Reading an antibody interface on the rdc5 carrier domain

The starting design is an antibody Fv that sits across helices and loops of its target, the carrier domain of the reducing polyketide synthase rdc5 from Metacordyceps chlamydosporia. All structures and outcomes here come from computation, and none from experiment.

Target sequence: AAGPIITKALVSKLAKILQVPPSEIDSSRPMYRYGVDSLVAIEVRNWITKEMSANMSLMDILGAMPMEQFAVQIAKKS

Starting design: VH: QITLKESGPTLVKPTQTLTLTCTVSGFSLTSAMVHWIRQPPGKALEWLGVIELSGYTFYNAAFMSRLTITKDNSKNQVVLTMNNMDPVDTATYYCARTEIRSLRFDYWGQGTLVTVSS VL: DIQMTQSPSSLSASVGDRVTITCKASQDIYDDVAWYQQKPGKAPKLLIYDATTLQTGVPDRFSGSGYGTDFTFTISSLQPEDIATYFCQQEVSIRRTFGQGTKLEIK

A model of the two together, with the target as the first chain:
């Protein structure tokens, strides 16, 4: 049940960082699809640590894991 | 007009350190990122790593203990350093670019063959 | 690592033929695949990205299709200048992996 809530928060955060509407982000895809670089990845990781008390790696953020699956992993580690 | 060109030694002895320079033209290293990719003779291309706009680097885990990528934005140069070379590291080495927020390698250098042998 | 398996490894065809090359990913990569042409001694050239999108300046006889794990690259009418090695590459994550290539020859 926490997965969908975290997915929505992640999409919103990523959209804000990338300066695009949230509707342009397909959460069934990896974040890397949207050209996430190291600076964006670090900001996302820090936000996850601060707001959700979960530790996710930069390579997970830059990897092939879709955002919906990534959100489930955040829920497991928070 | 956009070009990348690899330069450096073509023969390296086992255990030596390889240093290759990618010189770019027609774009700024503040607007696009440069990757290093190699192709052993008769084998698939292997991604080695990337240096991003900020200078942050990501490396292929198989090589990361031996691999350093640096850049000098003002000289339009990206430098690959690979320690402890072995004959299995014989390959053509390419640099290639991706634009910001883009995934594809839109421009490649012509490559340089590096042979590792005693 | 995401393995990209191409087939065939080599292919011989006549001018005007339709040529098809396939690439299979070891896991779902959505449409995050690119196709490259490489002539001997030359830099690789991007032809197709995002599975189906033609790079600017690439002739429309080149096309790509697929989603998920199975991808197809097609030359609709082979030209003499299309002699090259063609390879696929996943771009789903920062660590790229490549197909082993398909060497295309004219009969």
């Amino acid at each position: 049940a926490a997965g969908p809530i975290i997915t929505k928060a992640l999409v919103s955060k990523l959209a804000k960082i990338l300066q695009v509407p949230p509707s342009e982000i397909d959460s069934s895809r990896p974040m890397y699809r949207y050209g996430v670089d190291s600076l964006v990845a670090i900001e996302v990781r820090n936000w996850i640590t601060k707001e959700m008390s979960a530790n996710m790696s930069l390579m997970d953020i830059l990897g092939a894991m879709p955002m919906e699956q990534f959100a489930v992993q955040i829920a497991k580690k928070s | 007009q956009i070009t990348l060109k690899e330069s450096g030694p073509t023969l390296v002895k086992p255990t030596q350190t390889l240093t290759l320079t990618c010189t770019v033209s027609g774009f700024s290293l503040t607007s696009a990122m440069v990757h290093w990719i190699r192709q052993p003779p008769g084998k698939a291309l292997e991604w080695l790593g990337v240096i991003e706009l900020s200078g942050y680097t990501f490396y292929n885990a198989a090589f990361m203990s031996r691999l350093t990528i640096t850049k000098d934005n003002s000289k339009n140069q990206v430098v690959l350093t690979m320690n402890n070379m072995d004959p299995v590291d014989t390959a053509t080495y390419y640099c290639a670019r991706t634009e910001i927020r883009s995934l594809r390698f839109d421009y490649w250098g012509q490559g340089t063959l590096v042979t590792v042998s005693s | 690592d995401i393995q990209m398996t191409q087939s065939p490894s080599s292919l011989s065809a006549s001018v005007g033929d339709r040529v098809t090359i396939t690439c299979k990913a070891s896991q779902d990569i959505y449409d995050d695949v690119a196709w490259y042409q490489q002539k001997p001694g030359k830099a690789p050239k991007l032809l197709i990205y995002d599975a189906t999108t033609l790079q600017t300046g690439v002739p429309d006889r080149f096309s790509g299709s697929g989603y998920g794990t199975d991808f197809t690259f097609t030359i609709s009418s082979l030209q003499p200048e299309d002699i090259a090695t063609y390879f696929c590459q996943q771009e789903v994550s920062i660590r790229r992996t490549f197909g082993q290539g398909t060497k295309l020859e004219i009969k």

Residues are numbered sequentially along each chain, not by an antibody scheme. In CDR-H2, heavy Glu52 hydrogen-bonds to target Ser38, while heavy Ser54, Tyr56 and Phe58 cover a largely hydrophobic patch that includes target Leu39, Ile42, Met59 and Leu62. In CDR-H3, heavy Arg101 rests against target Leu18 and Gly35, and heavy Leu103 against target Tyr32 and Arg33.

Light Asp31, Asp32 and Asp50 form salt bridges with target Arg33, and light Asp31 also reaches target Arg29. CDR-L3 lies over target Tyr32 and the stretch from Met59 to Ala64. Each design below is made from, and compared with, the best one so far, called the parent.

Q: What is the binding outcome of heavy p.Arg101Leu + light p.Tyr30Arg?

A: A large predicted reduction, so the parent stays. In the parent, heavy Arg101 lies against target Leu18 and Gly35, and light Tyr30 against target Arg29 and Pro30. The mutant cannot be placed reliably on the target. An arginine beside target Arg29 may be repelled, but either mutation could be responsible.

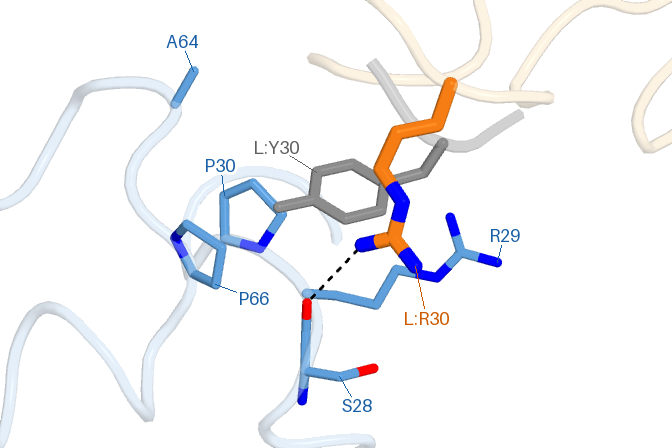
Light p.Tyr30Arg near target Ser28, Arg29 and Pro30, with the old side chain in gray, the new one in orange and target residues in blue. The close-ups each come from a single predicted structure, whose polar contacts are dashed; the text goes by what most predictions agree on, which may be fewer bonds.

Q: I need a binder at least as good as the parent. Does heavy p.Ile100Tyr clear that bar?

A: Yes, it is predicted to surpass it, and it becomes the parent. Heavy Ile100 in CDR-H3 has no lasting contact with the target, whereas the tyrosine just grazes target Asp37. Meanwhile heavy Tyr56 loses contact with target Leu58. Tyrosine may suit a polar neighbor better than isoleucine does, but so faint a contact hardly explains the gain.

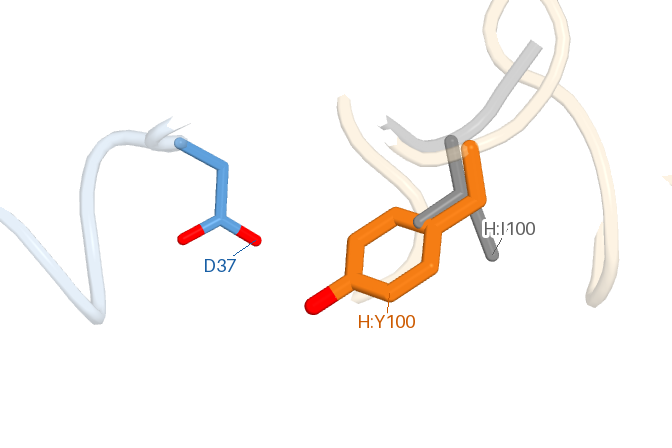
Heavy p.Ile100Tyr beside target Asp37.

Q: Is light p.Ile94Tyr worth pursuing for binding?

A: No, it is predicted to bind far worse and is dropped. Light Ile94 in CDR-L3 nestles against target Tyr32 and Leu62, and its backbone hydrogen-bonds to that of Leu62. With tyrosine, no dependable binding arrangement emerges. The site probably favors a compact hydrophobic side chain and cannot accommodate a long ring with a polar tip.

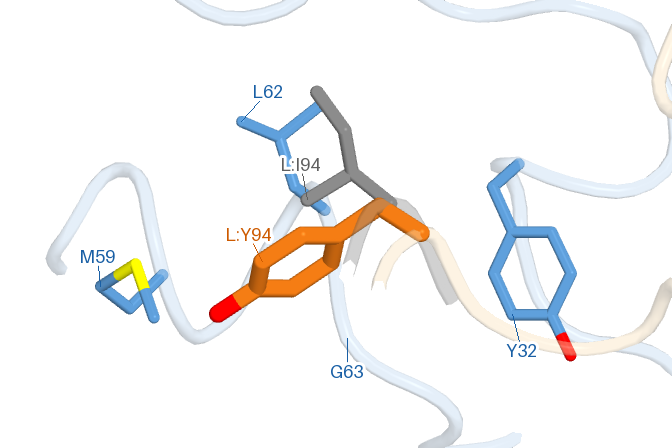
Light p.Ile94Tyr among target Tyr32, Met59, Leu62 and Gly63.

Q: What does light p.Ser93Asn do to binding?

A: No meaningful shift is predicted, and the parent keeps its serine. Light Ser93 touches target Gly63, and the longer asparagine reaches target Ala64 as well. This loop apparently accepts either neutral polar side chain without rewarding the extra reach.

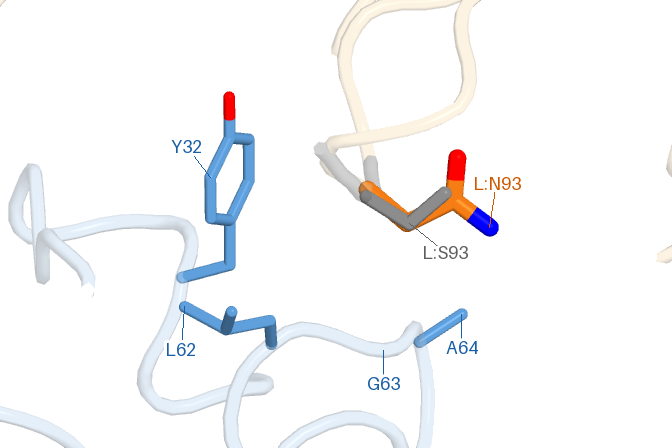
Light p.Ser93Asn with target Tyr32, Leu62, Gly63 and Ala64.

Q: Does heavy p.Tyr100Lys + light p.Ile94Tyr at least match the parent?

A: No, its predicted binding falls far short, and neither mutation is kept. The design gives up both the heavy tyrosine near target Asp37 and the light isoleucine against target Tyr32 and Leu62, and its position on the target is uncertain. Light p.Ile94Tyr is very damaging alone and could account for this. Lysine might be expected to attract target Asp37, but it brings no rescue, and its own effect is unknown.

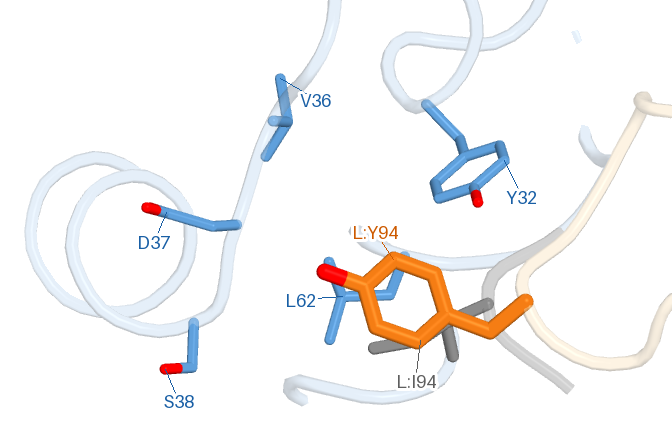
Light p.Ile94Tyr with target Tyr32, Asp37, Ser38 and Leu62.

Q: Is there a binding reason to pursue light p.Ser93Pro?

A: No, modelled binding is far worse, so serine stays. The antibody adopts a different pose, in which light residue 93 leaves target Gly63 and meets target Val20 and Tyr34. Proline restricts the backbone, and here it may distort CDR-L3 just where light Ile94 makes its backbone hydrogen bond. New contacts are not in themselves a sign of improvement.

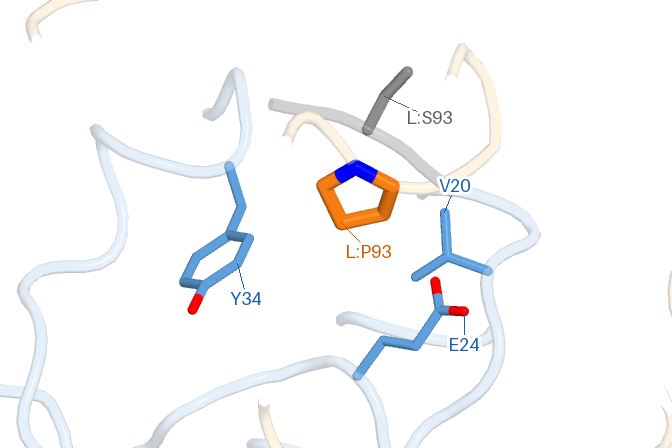
Light p.Ser93Pro near target Val20, Glu24 and Tyr34, with the parent laid onto the variant's pose.

Q: What is the binding outcome of heavy p.Glu52Tyr?

A: A large reduction in computed binding, and the parent stands. Heavy Glu52 sits close to the like-charged target Asp37, but it also hydrogen-bonds to both the backbone and the side chain of target Ser38. The tyrosine design has no trustworthy placement. Those hydrogen bonds probably outweigh the repulsion, and a bulky phenol is unlikely to reproduce the geometry of a carboxylate.

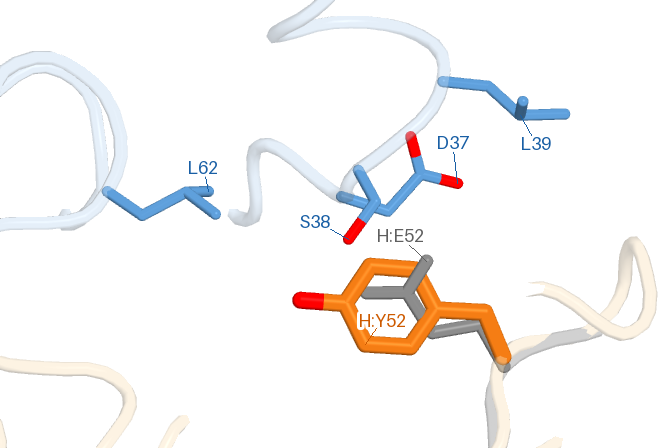
Heavy p.Glu52Tyr laid onto the parent's pose, with target Asp37, Ser38, Leu39 and Leu62.

Q: If the parent sets the bar, does heavy p.Met33Asp + heavy p.Ser102Leu clear it?

A: Yes, it is predicted to bind better, and both mutations join heavy Tyr100 in the new parent. Neither position 33 in CDR-H1 nor position 102 in CDR-H3 holds a consistent target contact before or after, so contacts do not explain the result. An effect on loop shape or charge is possible, and neither mutation can be credited alone.

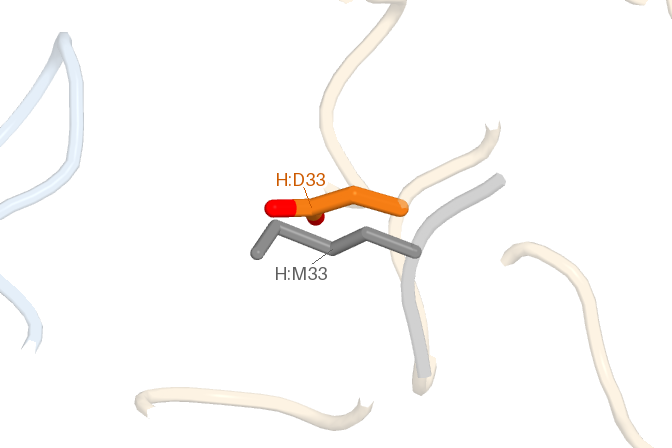
Heavy p.Met33Asp, with no target residue near enough to be drawn.

Q: Is heavy p.Tyr56Phe worth pursuing?

A: Not for binding, which is predicted to be about the same, so tyrosine is retained. Heavy Tyr56 lies against target Ser38 and Ile42. Phenylalanine keeps these contacts and adds target Leu39, which suggests that the ring does the work and the hydroxyl is dispensable.

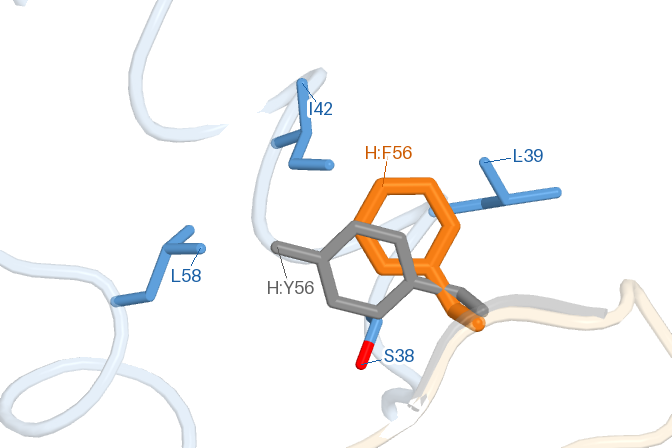
Heavy p.Tyr56Phe with target Ser38, Leu39, Ile42 and Leu58.

Q: How does binding respond to heavy p.Tyr56Gln?

A: With a large predicted drop, leaving the parent in place. Glutamine still meets target Ser38 but loses target Ile42. The surroundings shift too: heavy Phe58 picks up target Ser38, the charge of heavy Glu52 is no longer close to target Asp37, and light Ile94 loses target Met59. Read alongside the phenylalanine result, this implies that the helix surface needs a broad nonpolar face, which a flexible amide lacks.

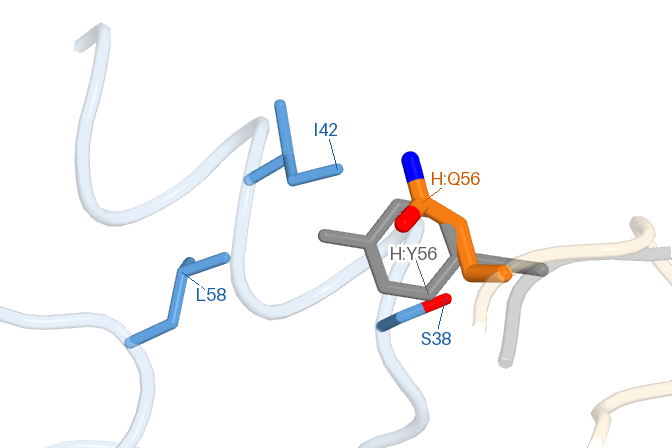
Heavy p.Tyr56Gln with target Ser38, Ile42 and Leu58.

Q: I need to hold the parent's level of binding. Does light p.Ile94Asp manage that?

A: No, it is computed to fall far short and is set aside. In this parent, light Ile94 fits against target Tyr32, Met59 and Leu62, while the aspartate design finds no convincing fit. Burying a charge among these side chains is likely costly. Since tyrosine also fares badly, both shape and hydrophobicity appear to matter.

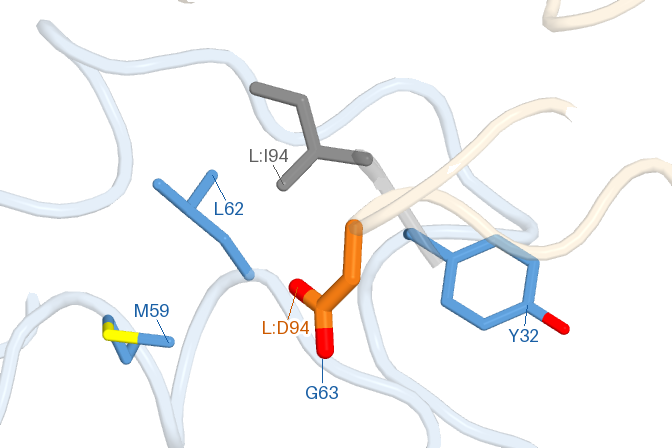
Light p.Ile94Asp among target Tyr32, Met59, Leu62 and Gly63.

Q: Is heavy p.Tyr100Arg + heavy p.Arg101Ser worth taking further?

A: No, it is expected to bind far worse, and the parent is unchanged. Heavy Arg101 in this parent lies along target Leu18 and Gly35 and hydrogen-bonds to the Leu18 backbone. The short serine only brushes Gly35. The new heavy Arg100 forms no stable contact, even with target Asp37, and light Ile94 loses target Met59. Lost reach at heavy position 101 is a plausible cause, although the mutations are not separated.

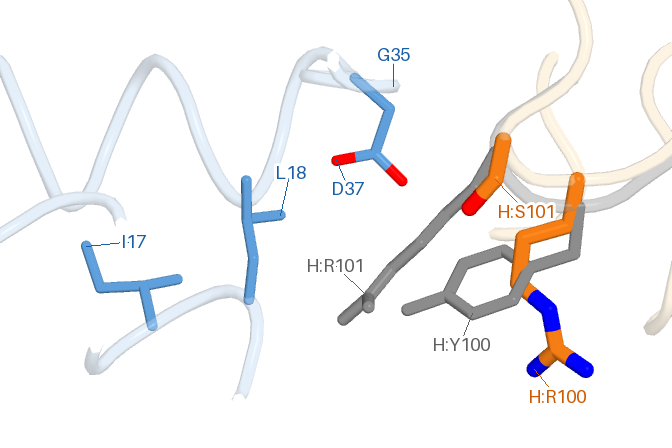
Heavy p.Tyr100Arg + heavy p.Arg101Ser with target Ile17, Leu18, Gly35 and Asp37.

Q: What is the binding outcome of heavy p.Arg101Lys + light p.Asp32Asn?

A: A large predicted reduction, so neither is carried forward. The modelled complex is too uncertain to show new contacts. Lysine keeps the charge of heavy Arg101 but may not reproduce its hydrogen bond to the target Leu18 backbone. Asparagine keeps the shape of light Asp32 but cannot form its salt bridges with target Arg29 and Arg33. Both mutations look conservative, yet either could remove something important.

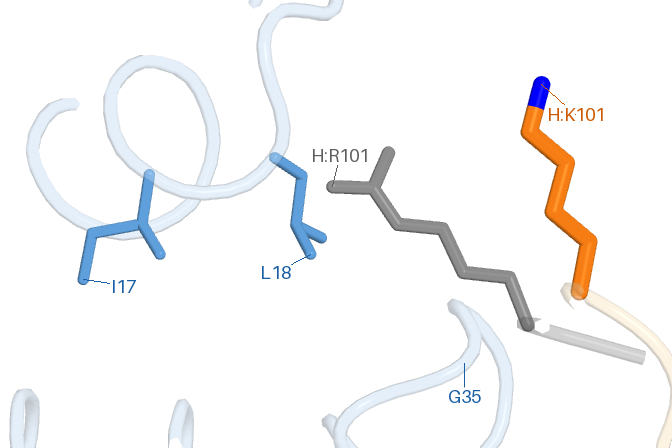
Heavy p.Arg101Lys laid onto the parent's pose, with target Ile17, Leu18 and Gly35.

Q: Is light p.Arg95Leu at least as good as the parent?

A: Yes, its predicted binding is better, and it becomes the parent. Light Arg95 in CDR-L3 has no persistent target contact, while leucine lightly touches target Met59. Nearby, light Ser93 loses target Ala64. Replacing a charge with a nonpolar group beside the hydrophobic patch may help, though the new contact is too marginal to be a full explanation.

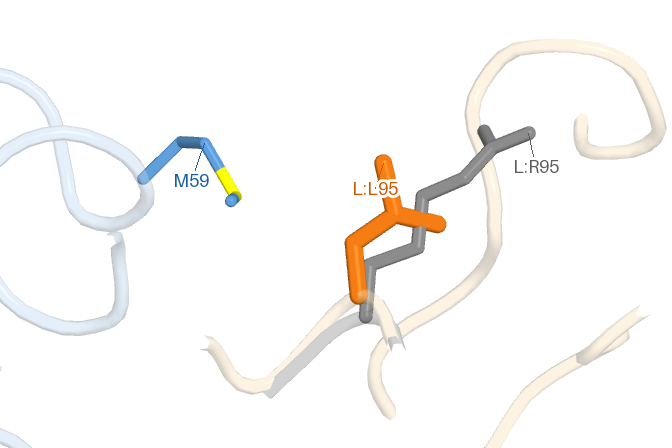
Light p.Arg95Leu beside target Met59.

Q: Is heavy p.Phe105Ile + light p.Ser93Asp worth pursuing for binding?

A: No, it is predicted to bind worse and is not kept. Heavy position 105 makes no regular target contact with either side chain. Light Asp93 adds target Ala64 to the serine's contact with Gly63, but light Val92 no longer rests on target Pro30, nor light Arg96 on target Tyr32. Since asparagine at light position 93 is tolerated in an earlier parent, the cause may be the added charge, altered support for the loops from heavy position 105, or both.

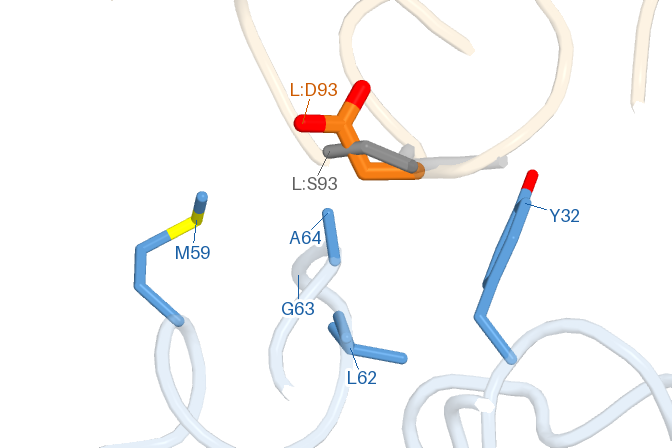
Light p.Ser93Asp with target Tyr32, Met59, Leu62, Gly63 and Ala64.

The best design in the series carries heavy p.Met33Asp + heavy p.Ile100Tyr + heavy p.Ser102Leu + light p.Arg95Leu. It is predicted to bind far better than the starting design, and its interface is modelled with confidence.

Final design: VH: QITLKESGPTLVKPTQTLTLTCTVSGFSLTSADVHWIRQPPGKALEWLGVIELSGYTFYNAAFMSRLTITKDNSKNQVVLTMNNMDPVDTATYYCARTEYRLLRFDYWGQGTLVTVSS VL: DIQMTQSPSSLSASVGDRVTITCKASQDIYDDVAWYQQKPGKAPKLLIYDATTLQTGVPDRFSGSGYGTDFTFTISSLQPEDIATYFCQQEVSILRTFGQGTKLEIK

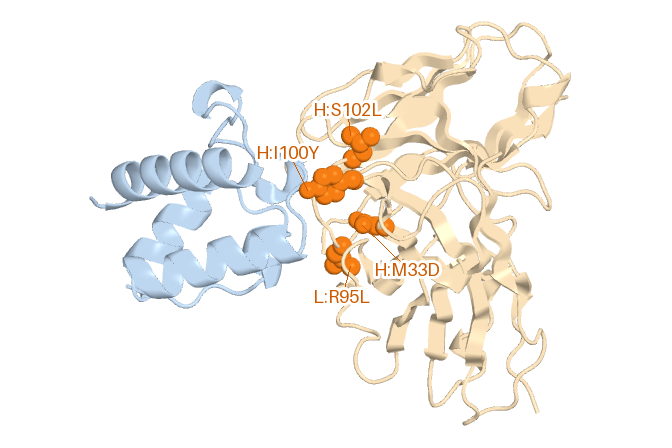
The whole final complex, with the target in pale blue, the binder in pale orange and the side chains that differ from the start as orange spheres.

What, then, does this target want from a binder? The predictions favor a compact hydrophobic residue at light position 94 against target Tyr32, Met59 and Leu62, an aromatic ring at heavy position 56 over target Ile42, and glutamate at heavy position 52 to hydrogen-bond with target Ser38. Light position 93 is best left small, polar and neutral. They also favor keeping heavy Arg101 at target Leu18, light Tyr30 at target Arg29 and Pro30, and the light aspartates facing target Arg29 and Arg33, although that advice rests on contacts and paired mutations.

With those contacts preserved, the predicted gains come at the margins of the interface: tyrosine at heavy 100, leucine at light 95, and heavy Asp33 together with heavy Leu102. The predictions argue against tyrosine or aspartate at light 94, proline at light 93, tyrosine at heavy 52 and glutamine in place of the ring at heavy 56.